# Mutating a minibinder against a PilZ domain-containing protein

The surface this binder covers is a stretch of β-strands and neighbouring loops on a bacterial PilZ domain-containing protein, where hydrophobic side chains and histidines lie among charged residues. The 67-residue binder meets it with three helices and a loop. All structures and binding effects here are computed, and it would take experiments to confirm them.

Target: MTREIVEKRRFPRHKVYTSGQLEMFDGSFPVSVEELSIEGLKIRSSGSVAPETHVAIRISVGRDIVFHGQVVWVMNMLTGEEHMYQMGLQIDAILDRGKEIIDIAEREILIQDLVVIIKRV

Starting binder: MEEELRAVGRRYGSRFLAELAVLAAREQGRDPTDVTFADLASDPELTRRLIEEYAPEFERRLRAEAQ

Modelled complex:
Amino acid sequence: MTREIVEKRRFPRHKVYTSGQLEMFDGSFPVSVEELSIEGLKIRSSGSVAPETHVAIRISVGRDIVFHGQVVWVMNMLTGEEHMYQMGLQIDAILDRGKEIIDIAEREILIQDLVVIIKRV
Amino acid sequence: MEEELRAVGRRYGSRFLAELAVLAAREQGRDPTDVTFADLASDPELTRRLIEEYAPEFERRLRAEAQ
């Protein structure tokens, strides 16, 4: 049994495609959000951020949902004519319109609502 | 100021950084959804005051959670 199988999936991960903004203390850049869960995000961008860096991911789909956490891994997607990076993030806080959502069940409901909104477009 | 905020993040984690952003918005009379990490770095005096004022309470919460 590989370690990746045992410990990566405690919460459902939803495959999506939506725009977001990665925010740092000294700048921000656009990202595509590819997976959402209460514990992690997977994103893609032409920019990258080193592992362990504290970041926020802002997703604006009718309202602002902000995910605070750290970059865990970065993978260079050496395809085509442009370099693209895929990044996995550990999420430690989720804010809905500036209000922190602490309860696990509420976070799951928020993620499910967000996925529904994203997929309607 | 960015180095100070990075040190705060290493010590207290991303959750405290998120709380600082909300607290800063409150002090400025702004909608908390409009505040970014860059805004924290742009007002060092406010940010240092907020860290000093609220970090002890955050540490107390962390200790309580560890028990």

Each round mutates the best design so far and is compared with it.

## Round 1: R15M

R15M renders the binder less potent in the prediction. Binder R15, on helix 2, lies against the target's A93 and E100 and forms a salt bridge with E100. Methionine is long but uncharged, so the lost bridge is a likely cause, although the variant has no reliable placement to inspect.

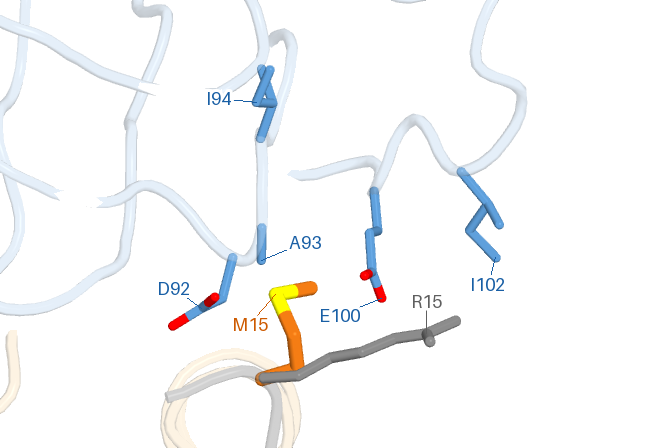
R15M laid onto the earlier pose near target A93 and E100, with the old side chain gray, the new one orange and target residues blue. Throughout, dashed lines are the polar contacts of just the one model drawn; a bond that most other predictions lack is treated as absent in the text.

## Round 2: G9A

For G9A, predicted affinity goes down. The backbone of G9, in binder helix 1, hydrogen-bonds to target H54. Alanine's methyl group may crowd that close approach, but this is an inference, since the mutant's position on the target is uncertain.

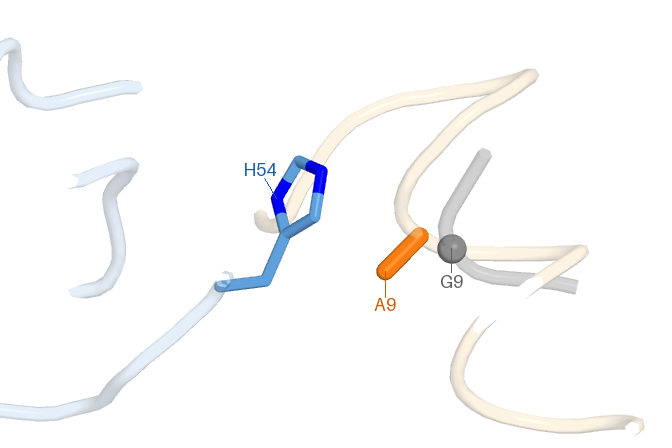
G9A beside target H54.

## Round 3: T33Y

Modelled binding with T33Y worsens. T33 sits in a binder loop, hydrogen-bonding through its backbone to target R58 and resting against R97. Tyrosine has the same backbone, which suggests that its large ring is the difficulty. No dependable complex emerges to check this.

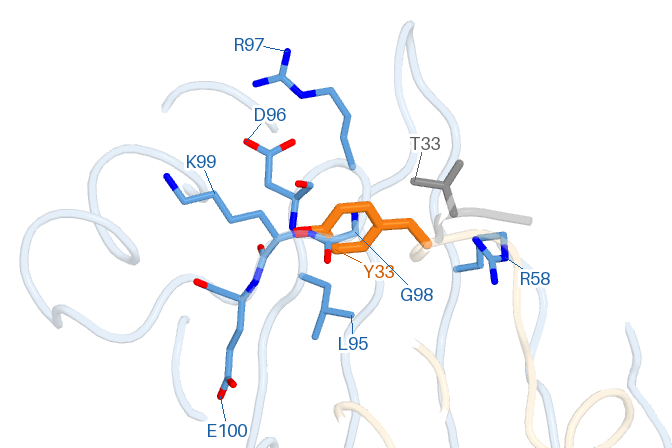
T33Y overlaid on the earlier pose near target R58, R97 and G98.

## Round 4: R6I

Binding to the target under R6I is predicted to be impaired. R6, on binder helix 1, touches target F25 and pairs with the negative charge of D26. Isoleucine could suit a phenyl ring but cannot make the salt bridge, which may be why the variant finds no convincing fit.

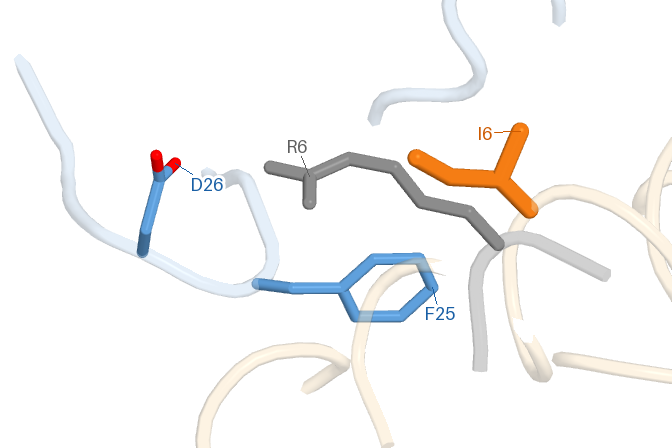
R6I with target F25 and D26.

## Round 5: G9L

Against the target, the G9L variant is computed to perform worse than the best design so far. Once again the binder cannot be placed with confidence. With both a small and a large side chain losing to glycine, there is probably little room where this backbone meets target H54.

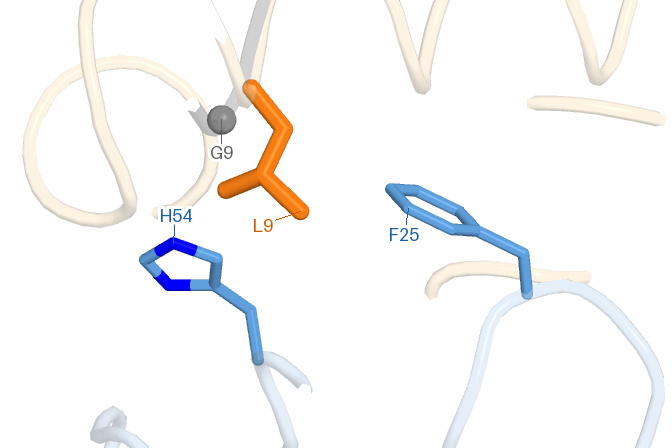
G9L near target F25 and H54.

## Round 6: R15I

If R15I is made, the binder is expected to bind worse. Isoleucine gives up the charge that pairs with target E100, and the binding geometry becomes unclear. As with methionine, a hydrophobic side chain seems a poor substitute. The starting design remains the best so far.

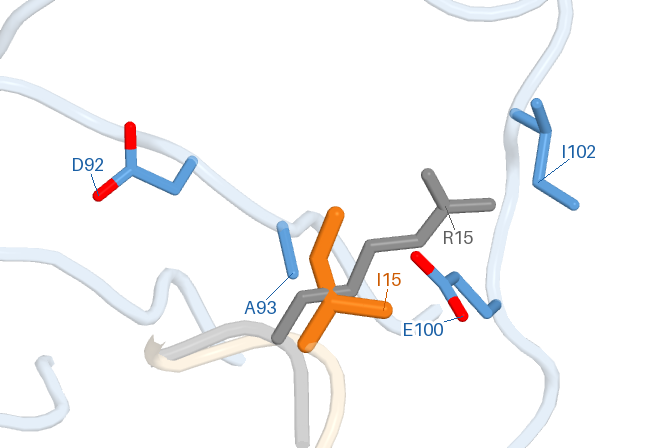
R15I superimposed on the earlier pose near target A93, E100 and I102.

## Round 7: V35A

V35A makes the binder more potent in the model. This binder loop residue hydrogen-bonds to target R58 through its backbone, both before and after. Elsewhere, binder T33 gains a hydrogen bond to the backbone of target R97, while binder D34 comes near target D64, a potentially repulsive pairing. The smaller side chain may let the loop settle differently. V35A is carried forward.

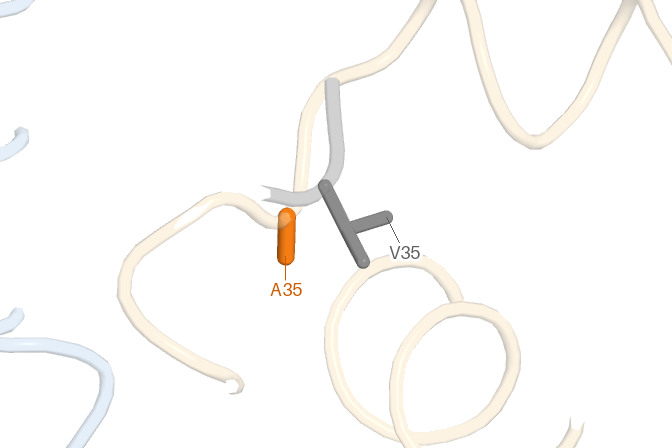
V35A, with no target residue close enough to be drawn.

## Round 8: A38V

Computed affinity drops with A38V. A38, on binder helix 3, only grazes target M24 and F25, and the valine variant has no trustworthy placement. Valine's branched side chain may crowd the target or sit less comfortably in the helix. The contacts do not settle which.

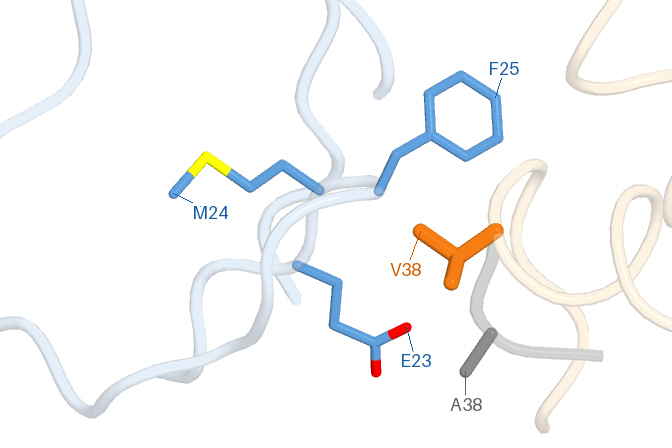
A38V next to target E23, M24 and F25.

## Round 9: S14V

Predicted binding with S14V worsens sharply. S14, on binder helix 2, hydrogen-bonds to target H54 and the backbone of G69, and nestles against H68, G69 and D92. Valine removes the hydroxyl and adds bulk in this snug polar site. Either change could explain why no well-defined complex is found.

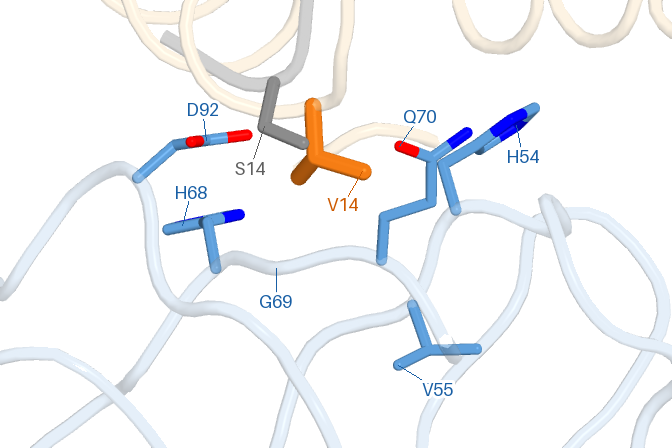
S14V among target H54, H68, G69 and D92.

## Round 10: R15I

Binding under R15I, now on top of V35A, is severely impaired in the calculation. In this background, binder R15 still touches target A93 and bridges to E100, while the isoleucine variant again cannot be positioned reliably. The preference for arginine evidently survives the loop mutation.

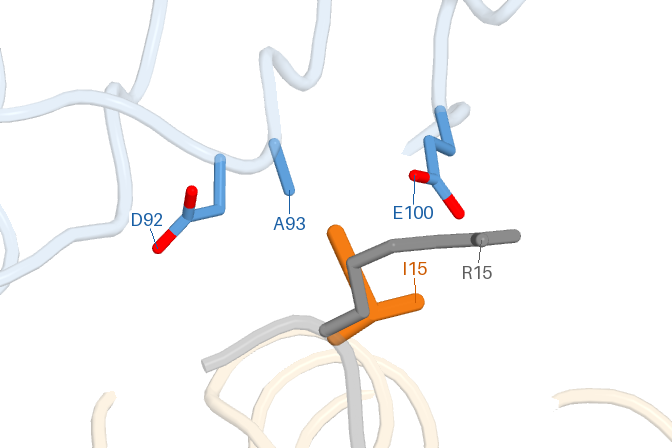
R15I laid onto the earlier pose near target D92, A93 and E100.

## Round 11: T33V

The T33V variant is predicted to outperform the best design so far. Valine keeps the backbone hydrogen bond to target R58 and the contacts with D64 and R97, but loses the hydrogen bond to R97's backbone. Further off, binder A41 comes against target F25 as binder E2 leaves it.

Valine is close to threonine in shape, so alongside the tyrosine result this suggests that a compact side chain matters more here than a hydroxyl. T33V joins V35A.

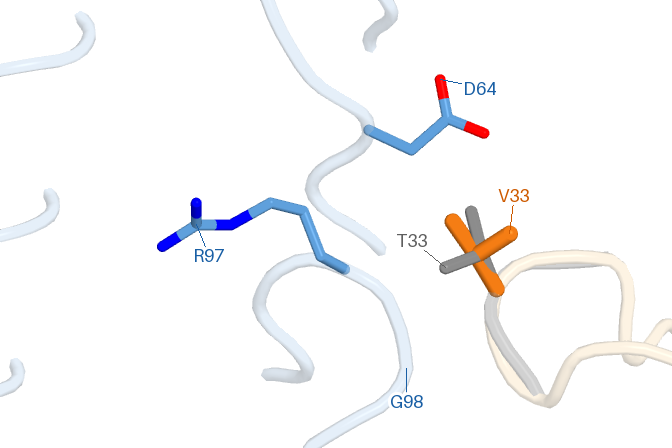
T33V with target D64, R97 and G98.

## Round 12: F37T

If F37T is made, the binder is expected to bind far worse. F37, on binder helix 3, sits against a largely hydrophobic patch formed by target M24, F25, V55 and H68. Threonine is short and polar and probably leaves that patch underfilled, though its placement is too uncertain to tell.

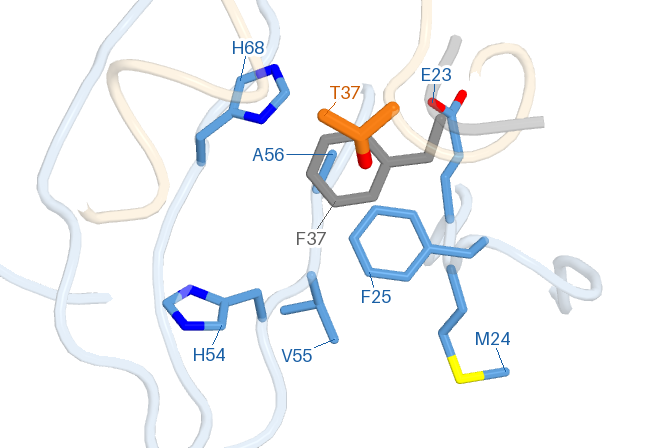
F37T overlaid on the earlier pose near target M24, F25, V55 and H68.

## Round 13: L5A

L5A leaves the binder much less potent in the prediction. L5, on binder helix 1, lies against target F25. Alanine still touches the ring but offers less nonpolar surface, and binder A41 loses its own contact with F25. Leucine probably helps hold the packing around this ring together.

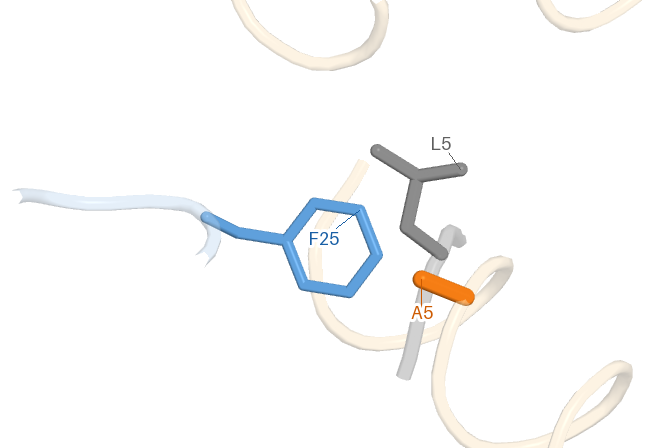
L5A beside target F25.

## Round 14: F37L

With F37L, modelled affinity rises substantially. Binder L37 touches the same target residues as phenylalanine did, namely M24, F25, V55 and H68, so the contacts alone do not explain the gain. Leucine may fit the patch more easily than a rigid ring while supplying the hydrophobic bulk that threonine lacks. F37L is kept along with V35A and T33V.

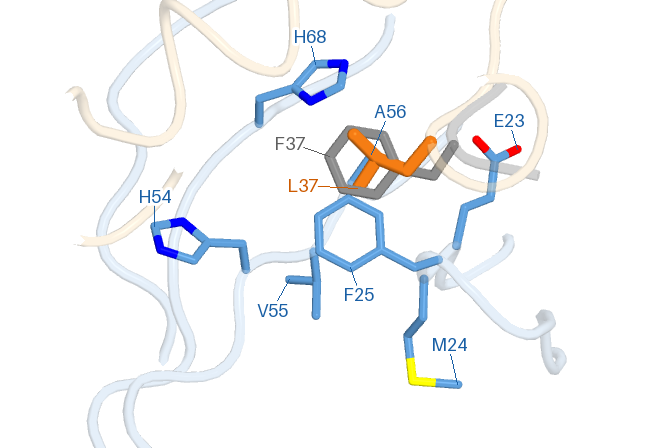
F37L among target M24, F25, V55 and H68.

## Round 15: E2L

Predicted binding with E2L holds about level. In the current design, E2 on binder helix 1 touches target F25 and D26, putting two negative charges close together. Leucine keeps both contacts and removes the like-charge pairing, so that repulsion seems to cost little. E2 stays.

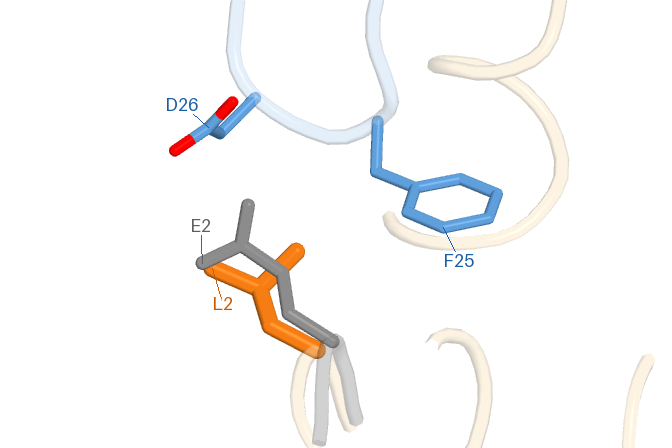
E2L with target F25 and D26.

## Round 16: A41G

Binding under A41G is computed to be strongly impaired. A41, on binder helix 3, rests against target F25, whereas glycine hardly reaches it. The binder shifts, its E2 moves away from target D26, and its S14 loses contact with D92. Both the missing methyl group and glycine's tendency to loosen helices could contribute, and alanine is retained.

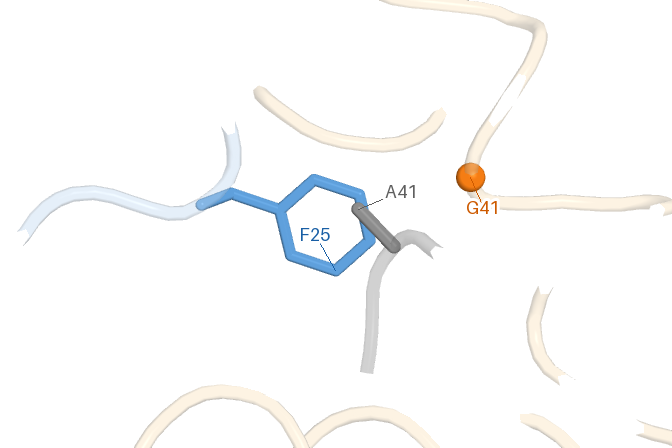
A41G beside target F25.

## What this target wants from a binder

The best design overall is V35A+T33V+F37L, which is predicted to bind far better than the start and has a confidently modelled interface.

Final binder: MEEELRAVGRRYGSRFLAELAVLAAREQGRDPVDATLADLASDPELTRRLIEEYAPEFERRLRAEAQ

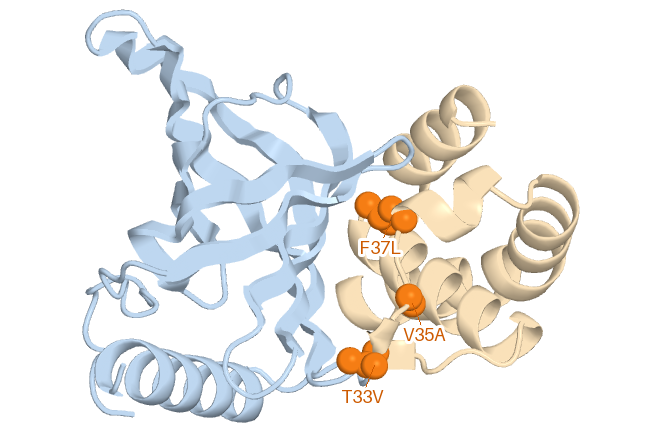
The whole final complex, with the target pale blue, the binder pale orange and the side chains that differ from the start as orange spheres.

The predictions favor close hydrophobic packing around target F25, which binder L5, L17, L37 and A41 all touch. Position 37, which also meets target M24, V55 and H68, does best with leucine among the residues tried. Avoid trimming L5 to alanine or A41 to glycine, or putting threonine at 37.

At target H54, they favor small partners: glycine at binder position 9, and serine at 14, where it also hydrogen-bonds to the backbone of G69. Arginine is preferred at 15, opposite target E100. It also beats isoleucine at 6, although R6's starting salt bridge to D26 is absent from the final model. Hydrophobic replacements are disfavored at all of these positions.

The binder loop holds target R58 through backbone hydrogen bonds, and the predictions favor compact side chains there, with valine at 33 and alanine at 35. Alanine is also preferred at 38, whose backbone hydrogen-bonds to that of target M24 in the final model. Avoid extra bulk such as tyrosine at 33 or valine at 38. Position 2 is more forgiving, with glutamate and leucine expected to bind about equally well.